# Side-chain recognition between a minibinder and a cysteine proteinase inhibitor

The target is a eukaryotic cysteine proteinase inhibitor, and its partner is a helical minibinder of 66 residues.

Target sequence: MATLGGISQVDGSANSLEIENLARFAVDEHNKKGNTMLQFKKVTNVKQQVVSGTMYYITLEAMDGDKTKVYEAKVWDKPWMNFKELQDFKVIGDAPAGCTSTA

Starting binder sequence: SLKGYSKEYQIKFAAAAELENEARAYMKKNYPDASEQEYLKKFNAKMEKIFPENFPEVLERHLKAQ

Backbone model:
Amino acid sequence: MATLGGISQVDGSANSLEIENLARFAVDEHNKKGNTMLQFKKVTNVKQQVVSGTMYYITLEAMDGDKTKVYEAKVWDKPWMNFKELQDFKVIGDAPAGCTSTA
Amino acid sequence: SLKGYSKEYQIKFAAAAELENEARAYMKKNYPDASEQEYLKKFNAKMEKIFPENFPEVLERHLKAQ
Repeated sequence: MATLGGISQVDGSANSLEIENLARFAVDEHNKKGNTMLQFKKVTNVKQQVVSGTMYYITLEAMDGDKTKVYEAKVWDKPWMNFKELQDFKVIGDAPAGCTSTA
Repeated sequence: SLKGYSKEYQIKFAAAAELENEARAYMKKNYPDASEQEYLKKFNAKMEKIFPENFPEVLERHLKAQ
């Protein structure tokens, strides 16, 4: 049984427009599927796996009500096919110690 | 995972995977020291070039193998 590729870290791409768009897509899809109202904040980490397409493991912060939480979104992307799909979305922790945004 | 996708979609993804393997080989040969950012950018650019040119033929081969 062969694995097409391993998971690798994507340095600096946490701030790229392409990755941010995938992260926003992930939050939007999660909200639609779960009838929730998470507010995307930022991407903090990205890992990728080259499979049939690219599997992104995006660590992002989003507000759930007044509380900022950390999530991992698993997004399958094939831009050449104009295809993206949210594969998994889960809470993995609370934001690092610090104030909730006060404005 | 392709769980829940139709057989037709699964065949399309397998055909696309063949082209993706070509792009990975291209990256290994031409950009062996690429950063993660450069890898993603160059890989996607390569796929956007070869996919429209080659996918119909590759897809047809995979369909006939069914």

The site on the target spans strand residues, including Gln48, Val50, Thr54, Trp76, Lys78, Phe83 and Glu85, and a short helical stretch of Pro79, Trp80 and Met81. Loops supply Val51 to Gly53 and several residues near the N-terminus.

All structures and effects described here come from computation, not from experiment. Each step makes one or two substitutions in the best binder so far, called the baseline, and is judged against it.

## 1. F13V

Against the target, the F13V variant is predicted to perform worse than the baseline. The substitution replaces an aromatic ring in the binder's first helix with a small, branched side chain. Neither design can be placed reliably on the target, so contacts cannot explain the difference. Phe13 is retained.

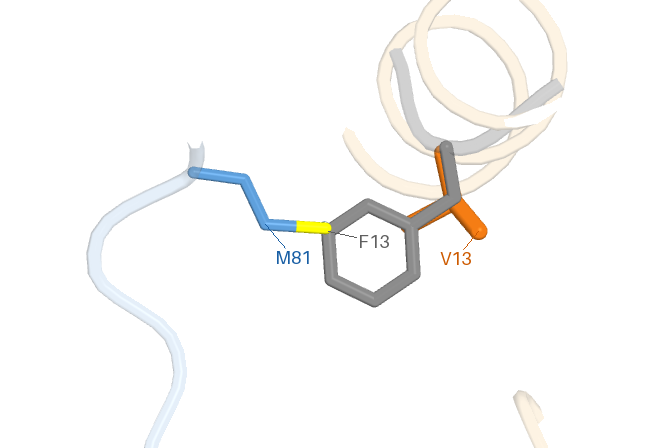
F13V near target Met81, with the old binder laid onto the new pose, the old side chain in gray, the new one in orange and the target in blue. In every panel, a dashed line is a polar contact in that particular model; the text follows the consensus of the predictions, so the two can differ.

## 2. A34I and E48M

For A34I with E48M, the computed binding verdict is favorable. The binder now has a defined position on the target. Its Met48, in the second helix, rests against target Trp80, while its Ile34, in a loop, makes no lasting contact. A flexible, nonpolar methionine plausibly suits an indole ring better than a charged glutamate does, although neither substitution is tested alone. Both enter the baseline.

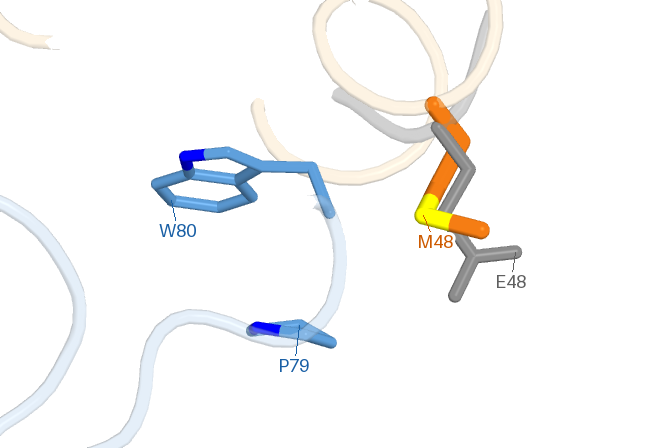
E48M beside target Pro79 and Trp80.

## 3. E20I

Here E20I is examined, and predicted binding is greatly diminished. Glu20, in the binder's first helix, forms a salt bridge with target Lys78 and both hydrogen-bonds to and lies against target Trp80. Isoleucine can supply neither polar interaction, a likely reason why the variant finds no reliable placement. The baseline stands.

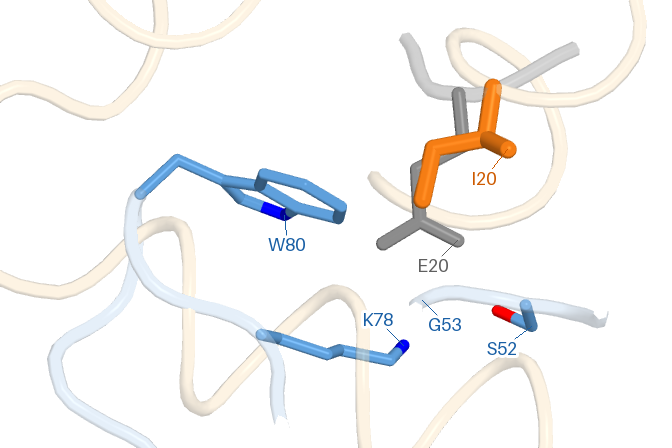
E20I laid onto the earlier design's pose, with target Ser52, Gly53, Lys78 and Trp80.

## 4. Y5R and F51N

The variant carrying Y5R and F51N is expected to perform far worse than the baseline. Binder Tyr5, in a loop, touches and hydrogen-bonds to target Glu85, while binder Phe51, in the second helix, lies against target Trp80 and Met81. With both rings gone, the arrangement of the complex becomes uncertain. Arginine could in principle pair with a glutamate, but asparagine is a poor replacement for a broad nonpolar surface. The two effects cannot be separated, and neither substitution is kept.

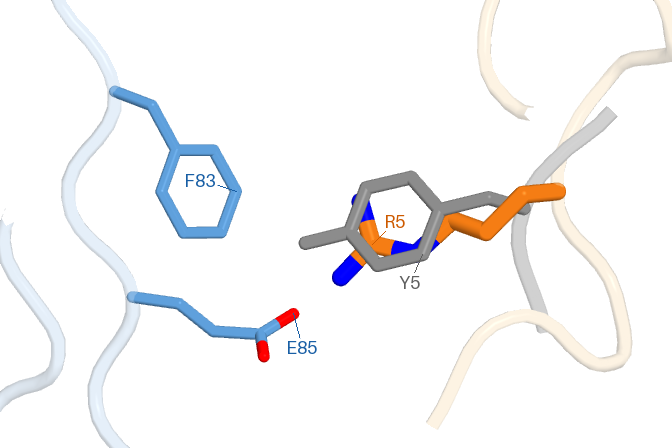
Y5R laid onto the earlier design's pose, with target Phe83 and Glu85.

## 5. E20G

Looking at E20G, the predicted verdict is unfavorable. Glycine removes the side chain that reaches target Lys78 and Trp80, and the binder no longer settles in a clear position. Glycine also tends to loosen helices, which may add to the cost. Glu20 stays.

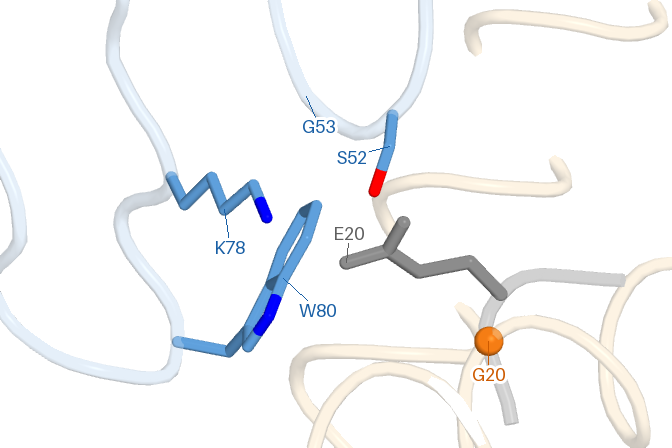
E20G among target Ser52, Gly53, Lys78 and Trp80.

## 6. F51Y

When F51Y is examined, modelled binding is essentially unaffected. Tyrosine meets target Trp80 and Met81 as phenylalanine does, suggesting that the ring does the work and the hydroxyl is merely tolerated. Elsewhere, binder Glu20 gains packing against target Lys78 and binder Tyr39 against target Val50, while binder Leu2 leaves target Trp76. The baseline keeps Phe51.

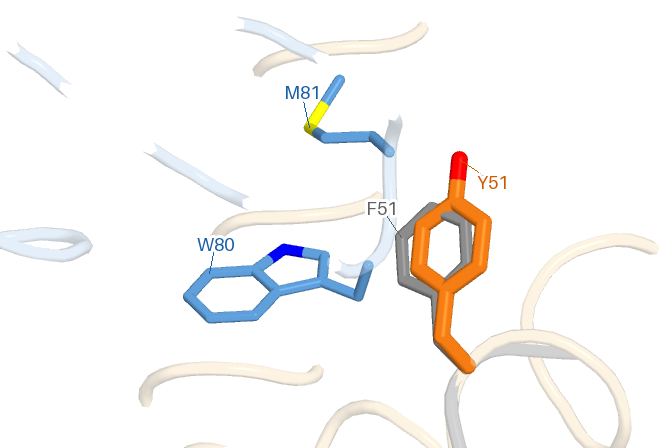
F51Y beside target Trp80 and Met81.

## 7. R24E and F43W

Against the target, the variant with R24E and F43W is computed to perform worse than the baseline. Binder Arg24, in the first helix, donates a hydrogen bond to the backbone of target Val51, and binder Phe43, in the second, contacts target Trp80. The variant has no dependable binding geometry. Glutamate cannot act as the same donor, and tryptophan may be too bulky, so either could be responsible. Both are discarded.

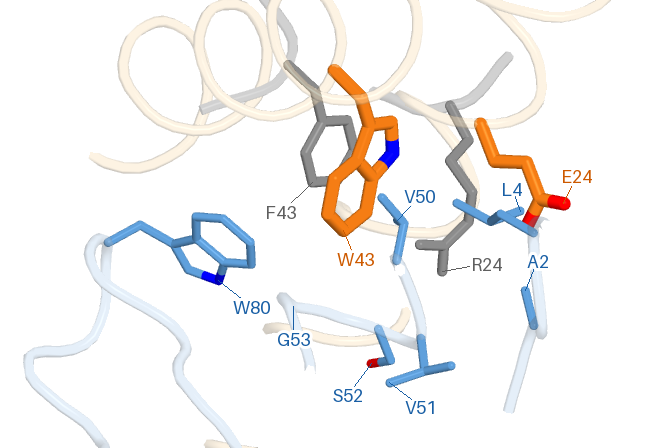
F43W and R24E with target Ala2, Leu4, Val50 to Gly53 and Trp80.

## 8. E20N

For E20N, the modelled verdict is strongly unfavorable. Asparagine can form hydrogen bonds, but it is shorter than glutamate and lacks the charge for a salt bridge with target Lys78. No clear placement emerges, so polarity alone appears insufficient at this position. The baseline is unchanged.

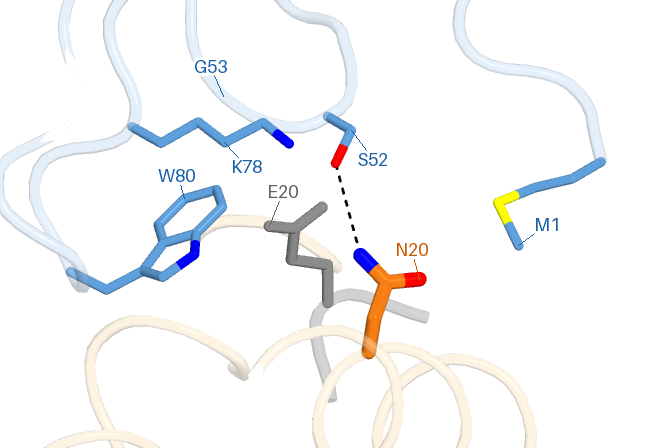
E20N with target Met1, Ser52, Gly53, Lys78 and Trp80.

## 9. M47V

Here the substitution is M47V, and predicted binding is diminished by it. Met47 belongs to the group of side chains on the binder's second helix that surround target Trp80. With valine, the complex is poorly defined. The shorter, β-branched side chain probably cannot reach as far, and it is also less suited to a helix. Met47 is retained.

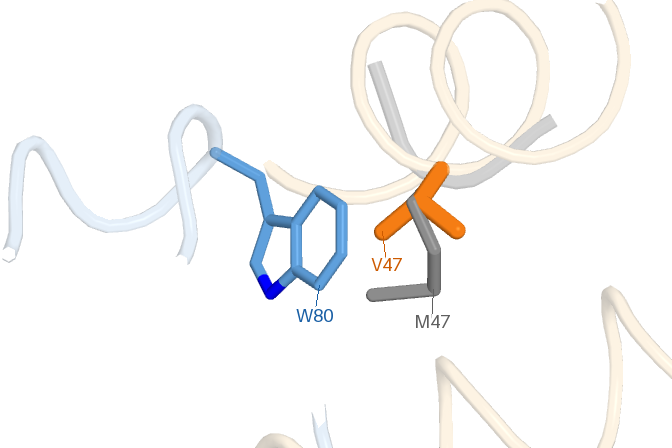
M47V near target Trp80.

## 10. E20D

The E20D variant is predicted to perform worse than the baseline. Aspartate preserves the negative charge but is one methylene shorter, and the binder again lacks a reliable position. The contacts with target Lys78 and Trp80 therefore seem to depend on reach as well as charge. Glu20 remains.

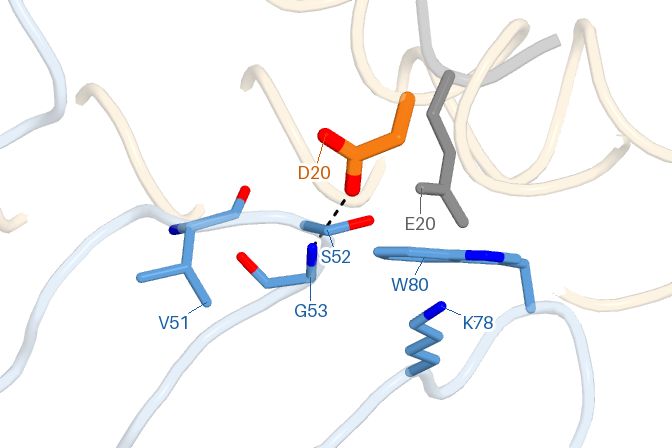
E20D with target Val51, Ser52, Gly53, Lys78 and Trp80.

## 11. E20W

Looking at E20W, the computed verdict is unfavorable. An indole might in principle stack against target Trp80 or face the charge of target Lys78, but no settled complex appears. Aromatic bulk apparently cannot stand in for a well-placed carboxylate, and the substitution is dropped. The contacts do not explain why isoleucine and asparagine fare worse here than glycine, aspartate and tryptophan.

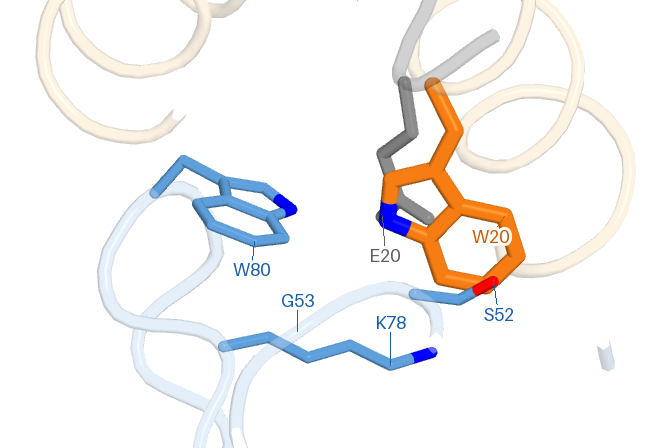
E20W among target Ser52, Gly53, Lys78 and Trp80.

## 12. Y9Q and R24V

Here Y9Q and R24V, both in the first helix, are examined, and expected binding is little changed. Binder Tyr9 only grazes target Phe83, and binder Arg24 bonds to the backbone of target Val51. Neither replacement holds a persistent contact. The binder shifts, bringing its Tyr39 onto target Val50, while its Leu2 loses target Trp76 and its Phe13 loses target Trp76 and Lys78.

The arginine's hydrogen bond thus appears dispensable in this setting, which hints that the loss in step 7 owes more to the added negative charge or the larger ring. Neither substitution is adopted.

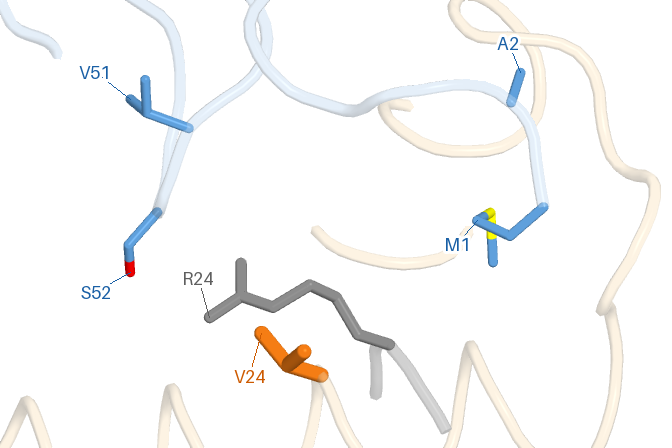
R24V near target Met1, Ala2, Val51 and Ser52.

## 13. M48V

Against the target, the M48V variant is expected to perform worse than the baseline. Binder Met48 lies against target Trp80, and with valine the placement becomes uncertain, as it is in the starting design with glutamate. This isolated change supports a role for methionine in step 2. As at position 47, length and flexibility seem to matter alongside nonpolar character. Met48 stays.

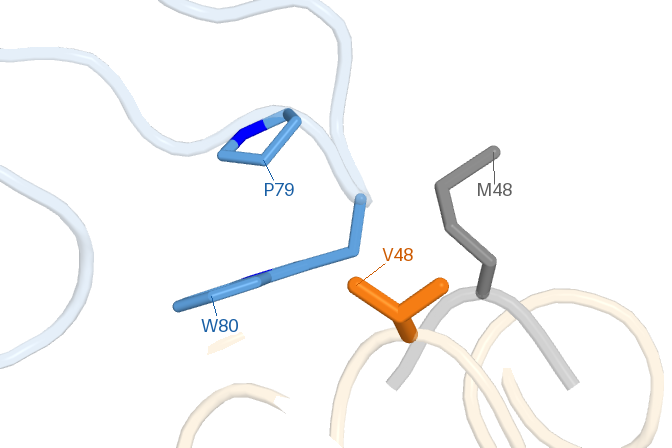
M48V beside target Pro79 and Trp80.

## 14. A16Q

For A16Q, the predicted binding verdict is unfavorable. Ala16, in the binder's first helix, touches target Met81, whereas the glutamine variant has no well-defined position. A long, neutral amide may crowd this spot without offering a compensating interaction. The baseline is unchanged.

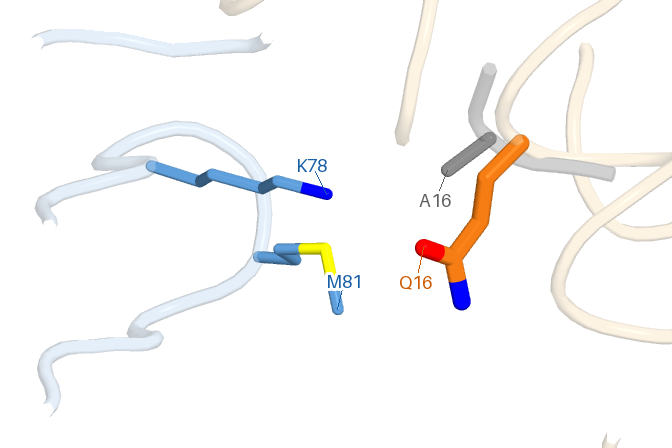
A16Q near target Lys78 and Met81.

## 15. A16D

Here A16D is examined, and modelled binding is enhanced by it. Aspartate preserves alanine's contact with target Met81 and adds a salt bridge to target Lys78 and a hydrogen bond to target Trp80. Binder Glu20, one helical turn away, gives up its own hydrogen bond to that tryptophan. Binder Glu36 also gains contact with target Val50, while binder Leu2 loses target Trp76.

The contrast with glutamine suggests that a short, negatively charged side chain fits the space beside the lysine. Asp16 joins the baseline.

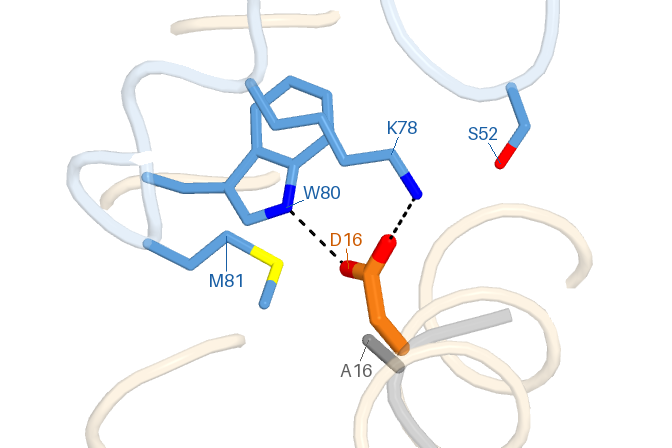
A16D with target Ser52, Lys78, Trp80 and Met81.

## 16. L40V

The L40V variant is predicted to perform far better than the baseline. Leu40, in the binder's second helix, rests on target Val50, whereas valine lies against target Gln48 and Thr54. On either side of it, binder Gln37 gains a hydrogen bond to the backbone of target Asp11, and binder Asn44 meets target Pro79. A plausible reading is that the smaller side chain lets the helix sit more snugly on the target's strands, bringing its neighbors within reach. Val40 is carried forward.

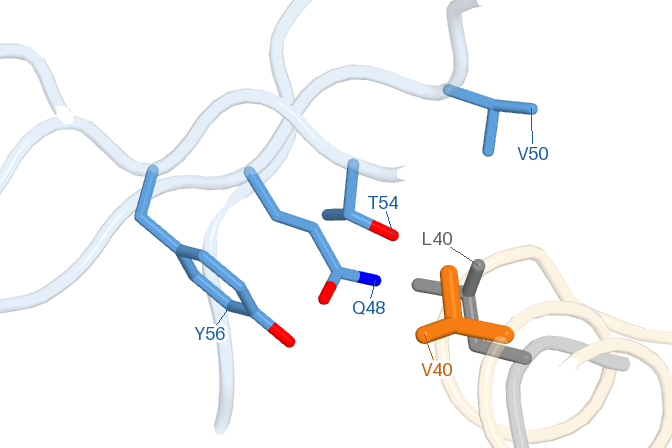
L40V with target Gln48, Val50, Thr54 and Tyr56.

## 17. D16L and N44M

Looking at D16L with N44M, the computed verdict is strongly unfavorable. Leucine cannot reproduce the salt bridge and hydrogen bond that binder Asp16 makes with target Lys78 and Trp80, and methionine puts a longer chain where binder Asn44 meets target Pro79. The variant has no reliable placement. Step 15 makes the lost carboxylate a likely contributor, but crowding at position 44 cannot be excluded. Both substitutions are rejected.

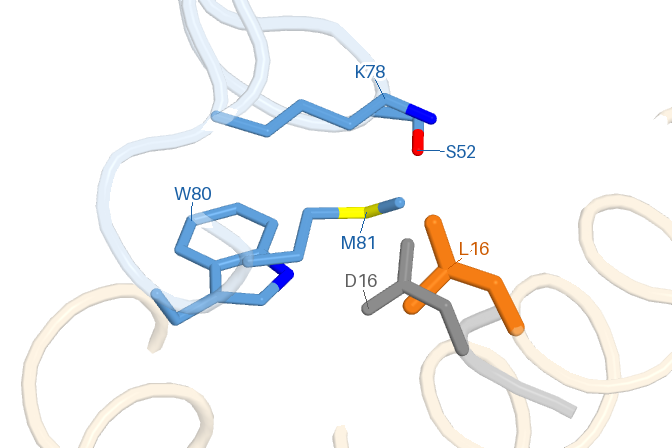
D16L with target Ser52, Lys78, Trp80 and Met81.

## 18. K46R

Here the substitution is K46R, and predicted binding is essentially unaffected. Neither lysine nor arginine at this position in the second helix keeps a contact with the target, and the positive charge is conserved, which fits the neutral result. Lys46 is retained.

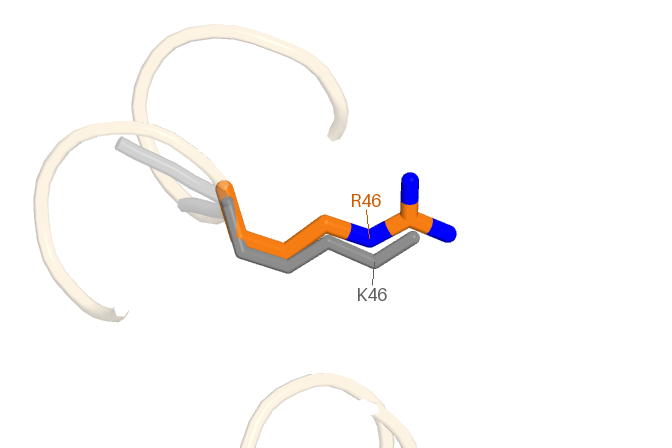
K46R, with no target residue close enough to be drawn.

## What the target asks of a binder

The best design is that of step 16, carrying A16D, A34I, L40V and E48M. It is predicted to bind far better than the starting design, and its interface is modelled with confidence.

Final binder sequence: SLKGYSKEYQIKFAADAELENEARAYMKKNYPDISEQEYVKKFNAKMMKIFPENFPEVLERHLKAQ

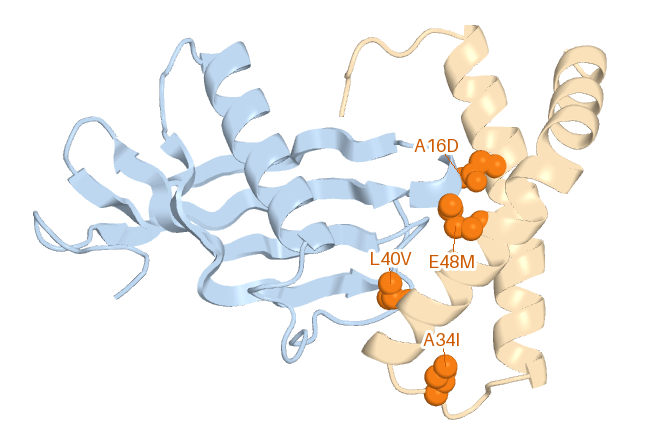
The whole final complex, with the target in pale blue, the binder in pale orange and the side chains that differ from the start as orange spheres.

The predictions favor a nonpolar cradle for target Trp80, built from binder Phe43, Met47, Met48 and Phe51. Long, flexible methionines are preferred to valine at positions 47 and 48, and either phenylalanine or tyrosine serves at 51.

They also favor carboxylates facing target Lys78, each of a particular length: aspartate at binder position 16 and glutamate at 20. In the final model, Asp16 also hydrogen-bonds to target Trp80, and Glu20 to target Ser52 and the backbone of Gly53. A compact valine suits binder position 40, against target Gln48 and Thr54. Binder Tyr5 and Phe13 add aromatic contacts across target Trp76, Phe83 and Glu85, though the tyrosine is never tested alone. Binder positions 9, 24 and 46 tolerate some change.

The predictions argue against every tested replacement of binder Glu20, against glutamine at 16, and against valine at 13, 47 or 48. They also disfavor Y5R with F51N, R24E with F43W, and D16L with N44M, although these can be judged only as pairs.